# Editing a nanobody against an HMA domain-containing protein

The target was an HMA domain-containing protein from Orbiliaceae.

Target sequence: MSKEYGFEAEMSCSGCSGAIEKVLSRWKERQHNFLEYATDLTTKTVTVTAPESLSAKDIHDKIDNVKNVSSAWEVLADGTKKYYQFKPGQIGEPYLE

Starting nanobody, numbered sequentially along the chain: EVQLVESGGGLVQPGGSLRLSCAASGVTSSYNLMGWFRQAPGKGREFVATHKSLLSGGRTNYADSVKGRFTISRDNAGNSVYLQMNSLRAEDTAVYYCLFVNLFLPPYSPDYKYWGQGTQVTVSS

Folding the sequences together gives this model.
């Protein structure tokens, strides 16, 4: 089974989104093809479809290491989006409310 | 702004088939989720099926209660979604609502999710 995630990240130009995509591309190769992702500069959003074996924290950390992640959410089966919680100024584990 | 127009509902005998259509207009993102939910009288809206649009491939999900009987698909332009409903049962009677989700918008955006007006499906023995 896979889960759908969204992340808001500091992407001001194609170089920024390209850097994120490059990191995710290399990670996908190590995961033997089970990672889908996309970026959008207009909304400053990274979307990720990942197997349940990868946690929201794993994905968050990969993106955040390239460009700061300001928020993260899960997309539920009914299309509802639920924010993960993060502590200001501290990299903590994201969790659903 | 996205607008959704459903069609194809009606009255059908048990074991029969119907095909629902939902046409989306005003779509600004090619990366989206479309699908169907249903609501029987006195019950909450329940998931039926979704189809995620393609960036590198489509992905479909179905509720267990409809697997093997219902098939979700999209036209090549990606702005219409269809639900082929076969082997219909009385418990499939509901108003069916089309769902659209812009996958790039964050949860605080009021524009990330849209519902259609619904189309009635009645399976009568």
């Amino acid at each position: 089974m896979s889960k759908e995630y969204g992340f808001e990240a500091e992407m001001s130009c194609s170089g920024c989104s390209g850097a994120i995509e490059k990191v995710l591309s290399r990670w996908k190769e190590r995961q033997h093809n089970f990672l889908e992702y996309a970026t959008d500069l207009t909304t400053k959003t990274v979307t990720v479809t990942a197997p349940e074996s990868l946690s929201a924290k794993d994905i968050h950390d990969k993106i955040d290491n390239v460009k700061n992640v300001s928020s993260a959410w899960e997309v539920l089966a009914d299309g509802t989006k639920k924010y993960y919680q993060f502590k200001p100024g501290q990299i903590g584990e994201p969790y659903l409310e | 702004e996205v607008q959704l127009v459903e069609s194809g509902g009606g009255l059908v005998q048990p074991g029969g088939s119907l095909r629902l259509s939902c046409a989306a207009s005003g779509v600004t993102s090619s990366y989206n989720l479309m699908g169907w939910f249903r609501q029987a009288p006195g019950k909450g809206r329940e998931f039926v099926a979704t189809h995620k649009s393609l960036l590198s491939g489509g992905r479909t999900n179905y509720a267990d209660s409809v697997k093997g009987r219902f098939t979700i698909s999209r036209d090549n332009a990606g702005n219409s979604v269809y639900l082929q409903m076969n082997s219909l049962r009385a418990e499939d009677t509901a108003v069916y609502y089309c769902l659209f989700v812009n996958l790039f918008l964050p949860p605080y955006s009021p524009d990330y999710k849209y519902w259609g007006q619904g189309t009635q499906v009645t399976v009568s023995s």

Nobody made or tested these binders, so every structure and binding effect here is a prediction.

## Lysine 113 to asparagine

We begin in the binder's CDR3, where this edit brought a large predicted loss. Lys113 had rested against target Gly79 and hydrogen-bonded to Thr80. With asparagine, the complex could not be placed reliably, perhaps because the shorter side chain lacked the reach. The starting nanobody remained the best design so far.

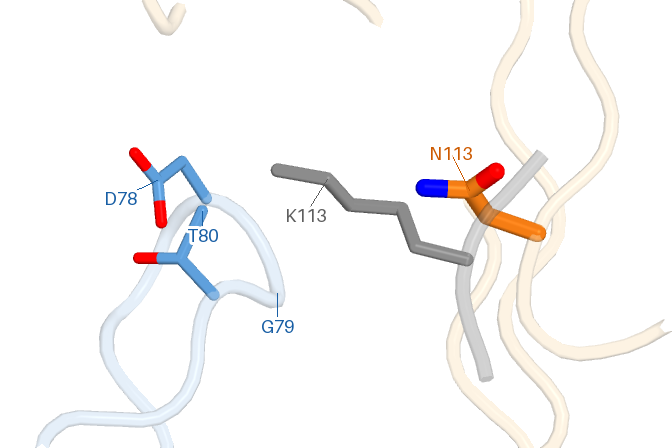
Lysine 113 to asparagine near target Asp78, Gly79 and Thr80, with the old side chain gray, the new one orange and target residues blue. In every panel, a dashed line is a polar contact in that particular model; the discussion ignores those that don't recur across predictions.

## Leucine 105 to glutamate, lysine 113 to serine

This CDR3 pair came out far behind in the prediction and was dropped. Binder Leu105 had made a backbone hydrogen bond to target Lys81, but the variant gave no trustworthy arrangement to compare. Shortening Lys113 may have been enough, though we cannot separate the edits.

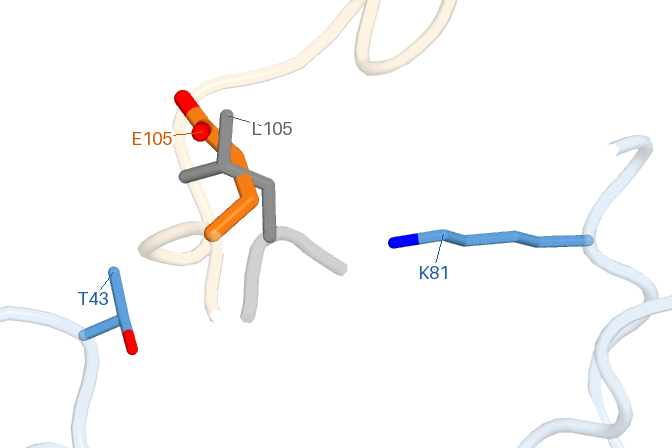
Leucine 105 to glutamate near target Thr43 and Lys81, overlaid on the earlier pose.

## Tyrosine 108 to arginine

Also in CDR3, this edit gave a predicted gain. The binder's tyrosine had only grazed target Glu8 and Tyr83. Arginine formed a salt bridge with Glu8, and both packed against and hydrogen-bonded to Tyr83. Its long, positively charged side chain seemed to suit an acid beside an aromatic ring. This became the best design so far.

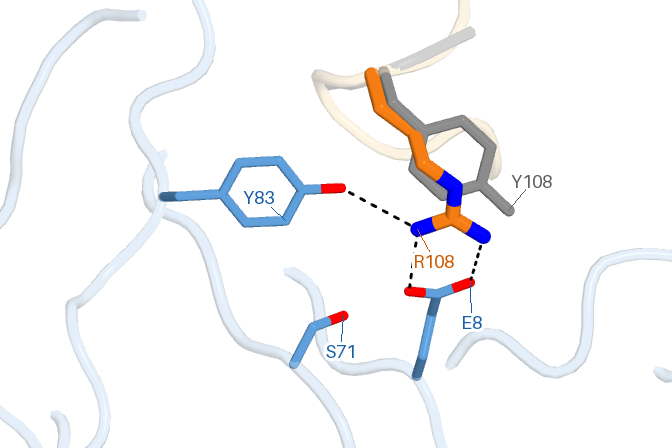
Tyrosine 108 to arginine, with target Glu8, Ser71 and Tyr83.

## Tyrosine 112 to lysine

The modelled interaction got much weaker with this CDR3 edit, which was discarded. Binder Tyr112 had lain against target Lys81 and hydrogen-bonded to its backbone. No dependable binding geometry emerged with lysine, plausibly because it put one positive charge beside another.

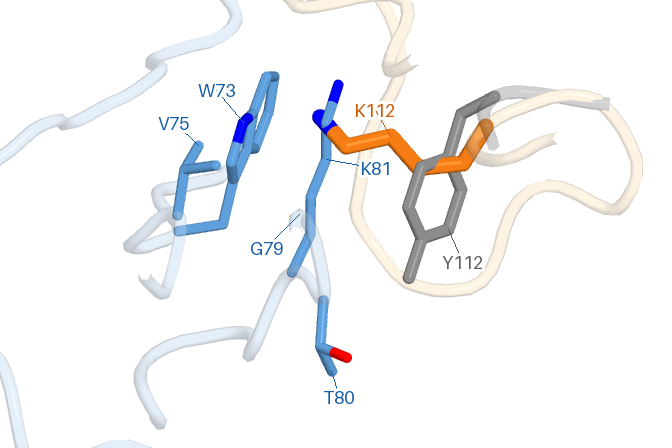
Tyrosine 112 to lysine near target Gly79, Thr80 and Lys81, overlaid on the earlier pose.

## Phenylalanine 104 to tyrosine

Adding this hydroxyl in CDR3 produced a predicted loss, so phenylalanine stayed. Both binder rings covered target Ala38, Thr39, Asp40, Thr45 and Thr47. With tyrosine, however, the backbone hydrogen bond to target Thr43 disappeared, while that to Thr45 survived. The hydroxyl may have nudged the loop out of a close fit.

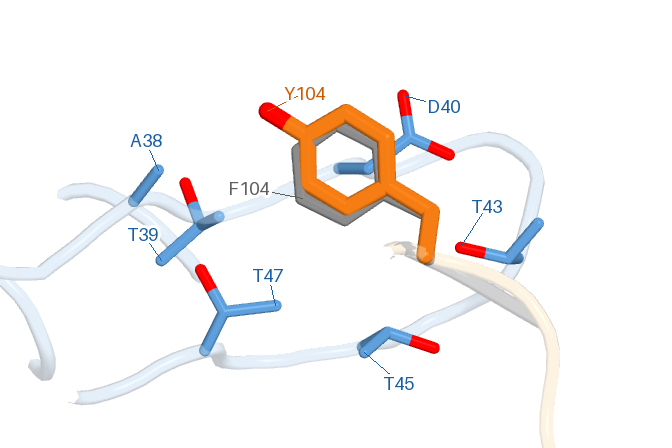
Phenylalanine 104 to tyrosine, with target Ala38, Asp40, Thr43, Thr45 and Thr47.

## Tyrosine 31 to isoleucine, phenylalanine 104 to glycine, arginine 108 to tyrosine

These edits in CDR1 and CDR3 fell far behind in the prediction and were rejected. They removed the binder's Tyr31 from target Ala38 and Thr47, its Phe104 ring from the same patch, and its Arg108 salt bridge to target Glu8. The resulting placement was uncertain. Losing the broadly packed Phe104 ring is a likely cause, but it was not isolated.

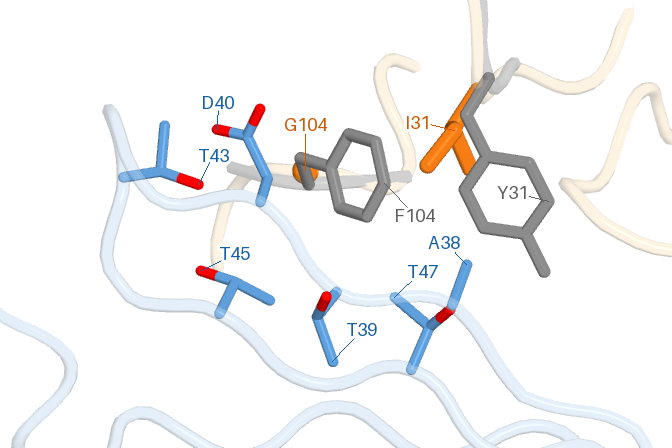
Phenylalanine 104 to glycine and tyrosine 31 to isoleucine near target Ala38, Thr45 and Thr47, overlaid on the earlier pose.

## Lysine 52 to phenylalanine, tyrosine 112 to glutamine

This pair, in CDR2 and CDR3, came out ahead in the prediction and became the best design so far. Binder Lys52 had formed salt bridges with target Glu4 and Glu36 and a hydrogen bond to Thr49. Phenylalanine instead packed against Glu4, Val75 and Ala77. Binder Gln112 retained packing and hydrogen bonding with target Lys81, without adding charge.

Elsewhere, binder Leu33, Phe47 and Thr50 gained contacts along target Ala77 to Gly79, while binder Tyr31 left target Thr47 and binder Val101 lost its packing on target Gly79. Nonpolar packing may have outweighed exposed salt bridges, although neither edit can take sole credit.

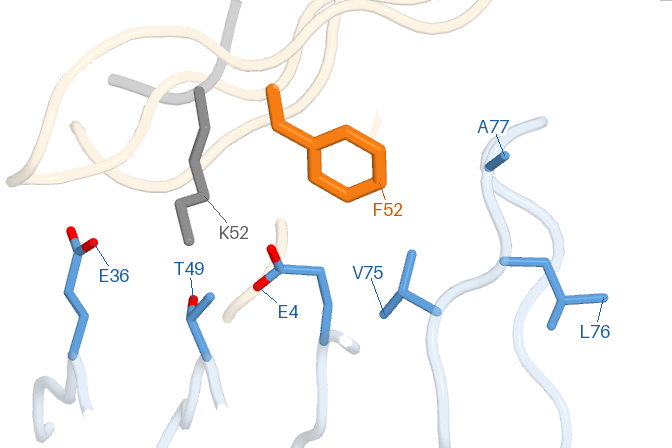
Lysine 52 to phenylalanine, with target Glu4, Glu36, Thr49, Val75 and Ala77.

## Leucine 99 to isoleucine, proline 107 to arginine

A large predicted loss followed these CDR3 edits, and neither was kept. Binder position 99 lost its faint contact with target Asp78. Binder Pro107 had nestled against target Trp73, Lys81 and Tyr83. Of these, arginine kept only Tyr83, adding a hydrogen bond to Tyr95 and a salt bridge to Glu97. Contacts also shifted in the binder's other loops, suggesting that proline had helped set the overall fit.

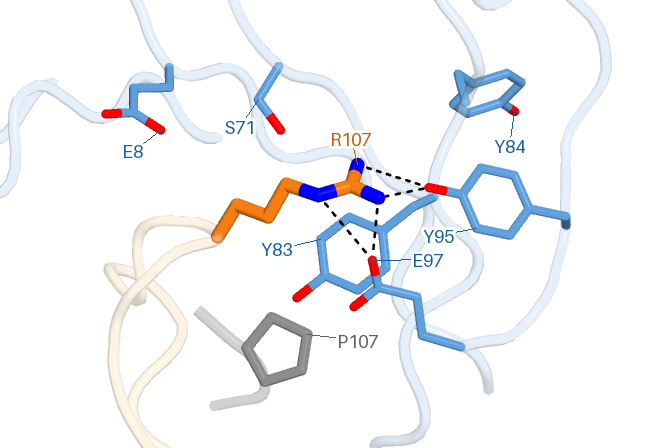
Proline 107 to arginine near target Tyr83, Tyr95 and Glu97, with the old binder overlaid on the new pose.

## Tyrosine 31 to isoleucine, serine 56 to glycine, asparagine 102 to aspartate

With an edit in each CDR, the modelled interaction got stronger, and this became the best design so far. Binder Ile31 packed on target Thr47, whereas tyrosine had been touching Ala38, which binder Leu55 now covered. Binder Gly56 gave up serine's hydrogen bonds to target Glu36.

Binder Asp102 preserved the backbone hydrogen bond to target Lys81. Its negative charge might complement that lysine, but no salt bridge appeared, and the contacts do not reveal which edit helped.

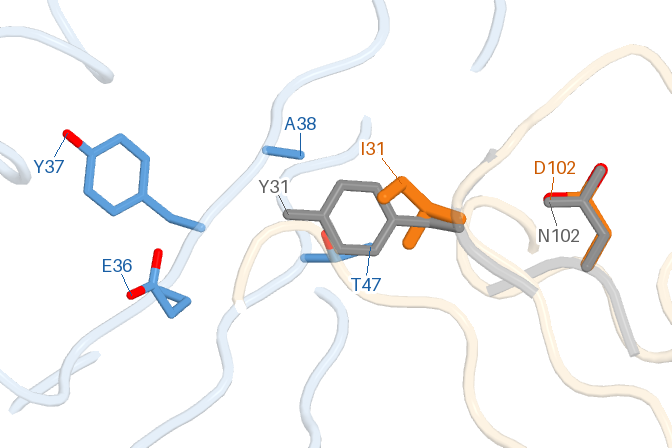
Tyrosine 31 to isoleucine and asparagine 102 to aspartate, with target Glu36, Ala38 and Thr47.

## Leucine 105 to tyrosine

This CDR3 variant came out behind in the prediction, so leucine stayed. Binder Leu105 had packed on target Thr43 and bonded through its backbone to Lys81. Tyrosine held no consistent contact here, and binder Ile31 and Leu55 lost their packing too. The larger ring may have been harder to accommodate.

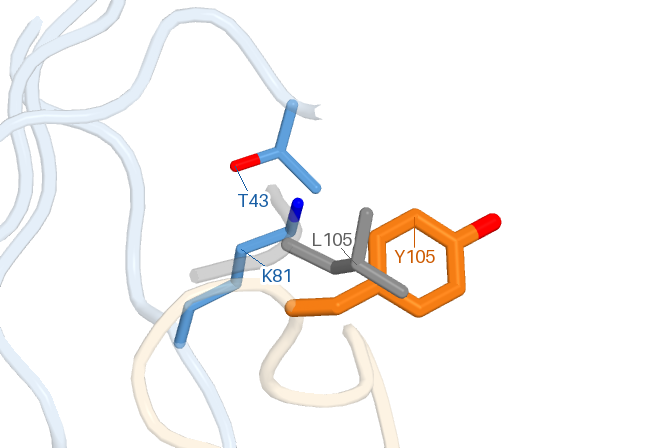
Leucine 105 to tyrosine, with target Thr43 and Lys81.

## Leucine 54 to glutamate, leucine 103 to glycine, proline 106 to histidine

Together, these CDR2 and CDR3 edits caused a large predicted loss and were set aside. Binder Glu54 lost leucine's packing on target Glu4, possibly through charge repulsion. Binder Gly103 had no side chain to cover target Val75. Binder His106 kept proline's contacts with target Trp73 and Tyr83, but not Glu8. Binder Phe104 also lost its bond to target Thr43, so a looser CDR3 may have contributed.

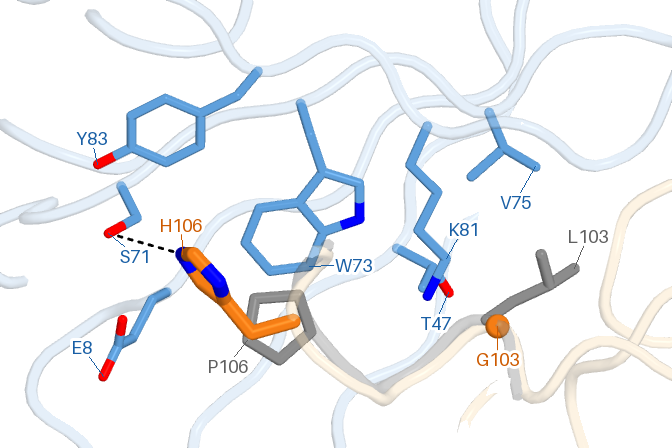
Proline 106 to histidine and leucine 103 to glycine, with target Glu8, Trp73, Val75 and Tyr83.

## Leucine 54 to threonine

This CDR2 edit left the modelled interaction about the same and was not adopted. The binder's threonine only brushed target Glu4 and Thr49, so leucine's packing on Glu4 apparently contributed little.

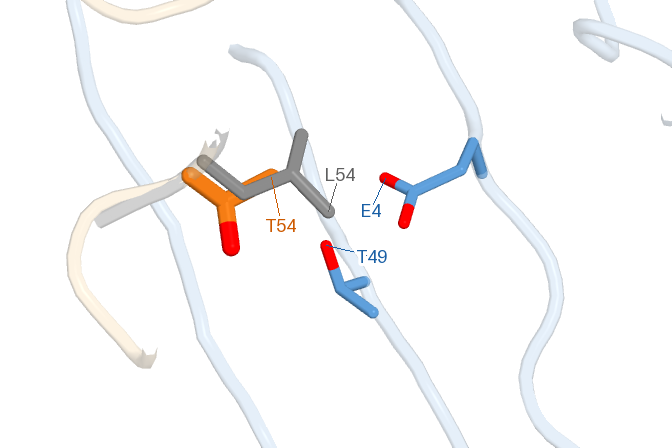
Leucine 54 to threonine, with target Glu4 and Thr49.

## Leucine 55 to tyrosine

Next door in CDR2, this variant came out roughly level in the prediction, and leucine was retained. Both binder side chains rested on target Ala38. There seemed to be room for a ring, but it found no additional partner.

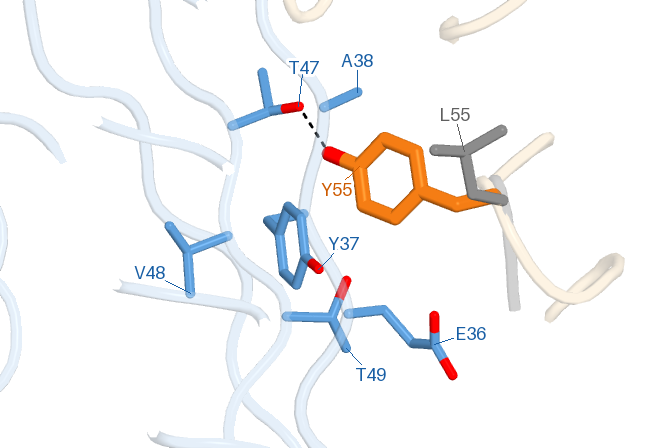
Leucine 55 to tyrosine, with target Glu36, Ala38 and Thr47.

## Threonine 50 to isoleucine, leucine 54 to aspartate, leucine 105 to tyrosine

The modelled interaction got weaker with these CDR2 and CDR3 edits, and none was carried forward. Binder Ile50 still packed on target Asp78 but lacked threonine's hydroxyl for bonding to the Ala77 backbone, which binder Asn61 now engaged. Binder Asp54 lost contact with target Glu4. This time binder Tyr105 kept leucine's contacts with target Thr43 and Lys81, so their loss cannot explain both tyrosine variants.

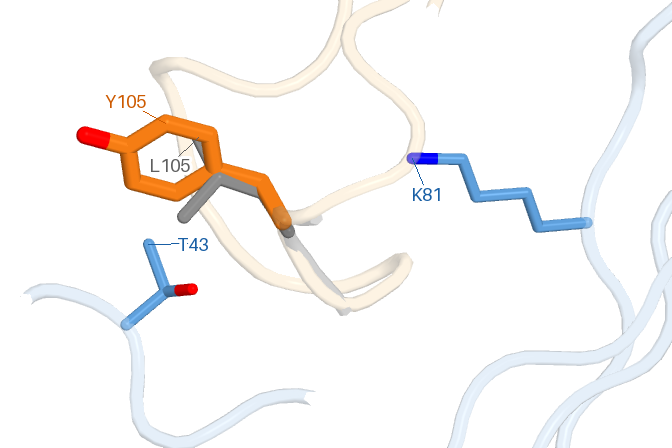
Leucine 105 to tyrosine, with target Thr43 and Lys81.

## Isoleucine 31 to asparagine, phenylalanine 52 to lysine, arginine 108 to tyrosine

Spanning the three CDRs, these edits gave a predicted loss and were not kept. Binder Asn31 traded packing on target Thr47 for a hydrogen bond. Binder Lys52 regained its bonds to target Glu4 and Thr49 but abandoned Val75 and Ala77. Binder Tyr108 hydrogen-bonded to target Glu8, replacing an arginine that by now packed on Tyr83 and paired with Glu97. The new polar bonds apparently did not compensate.

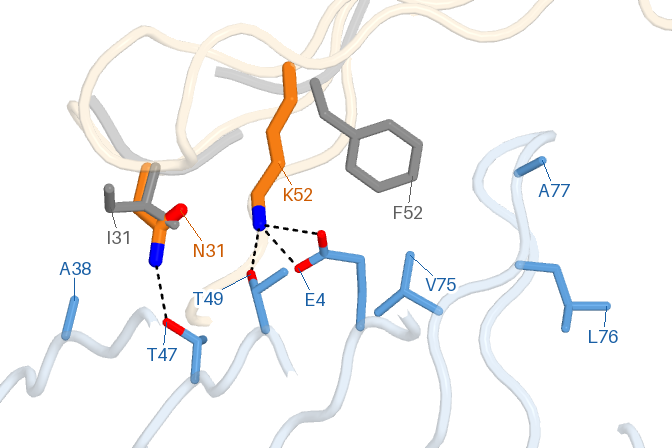
Phenylalanine 52 to lysine and isoleucine 31 to asparagine, with target Glu4, Thr47, Thr49, Val75 and Ala77.

## Valine 101 to lysine, proline 107 to methionine

This CDR3 pair came out far behind in the prediction and was dropped. Where valine had made only glancing contacts, binder Lys101 engaged target Gly79 and formed a salt bridge with Glu97. But binder Met107 left target Trp73 and Lys81 and scarcely reached Tyr83, and binder Asp102 lost its backbone bond to target Lys81. Suspicion again falls on removing proline, though that was never tried alone.

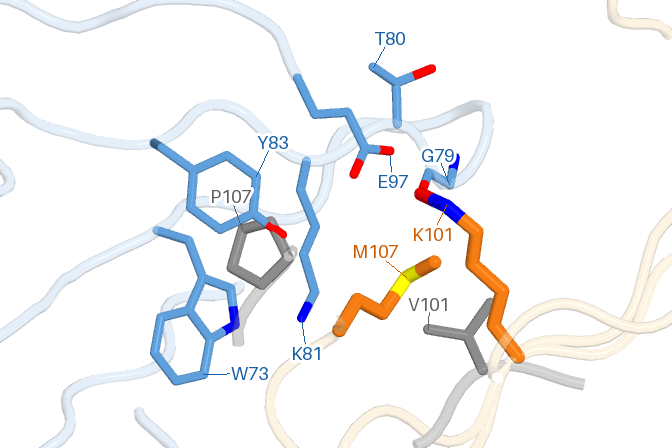
Proline 107 to methionine and valine 101 to lysine, with target Trp73, Gly79, Lys81, Tyr83 and Glu97.

## What this target wants from a binder

The best design overall carried Ile31, Phe52, Gly56, Asp102, Arg108 and Gln112. It showed a large predicted gain over the start, with a confidently modelled interface.

Final sequence: EVQLVESGGGLVQPGGSLRLSCAASGVTSSINLMGWFRQAPGKGREFVATHFSLLGGGRTNYADSVKGRFTISRDNAGNSVYLQMNSLRAEDTAVYYCLFVDLFLPPRSPDQKYWGQGTQVTVSS

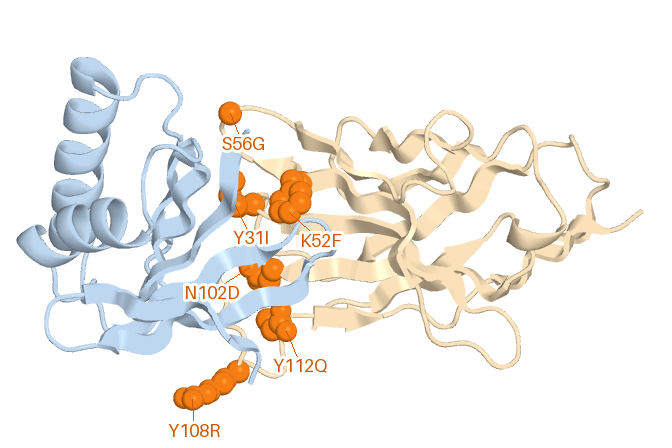
The whole final complex, with the target pale blue, the binder pale orange and side chains that differ from the start as orange spheres.

The predictions favored a CDR3 fitted closely to the target's strands: Phe104 over target Ala38 to Asp40, Thr45 and Thr47, Leu103 on target Val75, and prolines 106 and 107 against target Trp73 and Tyr83. Binder positions 102 and 105 supplied backbone bonds to target Lys81, and neutral Gln112 lay alongside it. Arginine at binder position 108, pairing with target Glu8 or Glu97, gave the only gain traceable to a single edit.

Outside CDR3, the favored combinations placed binder Phe52 on target Val75 and Ala77, Ile31 on target Thr47, and Thr50's hydroxyl by the target's Ala77 backbone. Binder positions 54 and 55 tolerated the neutral replacements tried.

The predictions argued against tyrosine at binder positions 104 and 105, lysine at 112, and shortening Lys113, at least in the starting design. Less directly, they discouraged glycine at 103 or 104, acids at 54, and replacing Pro107. New salt bridges did not rescue variants that lost the central packing.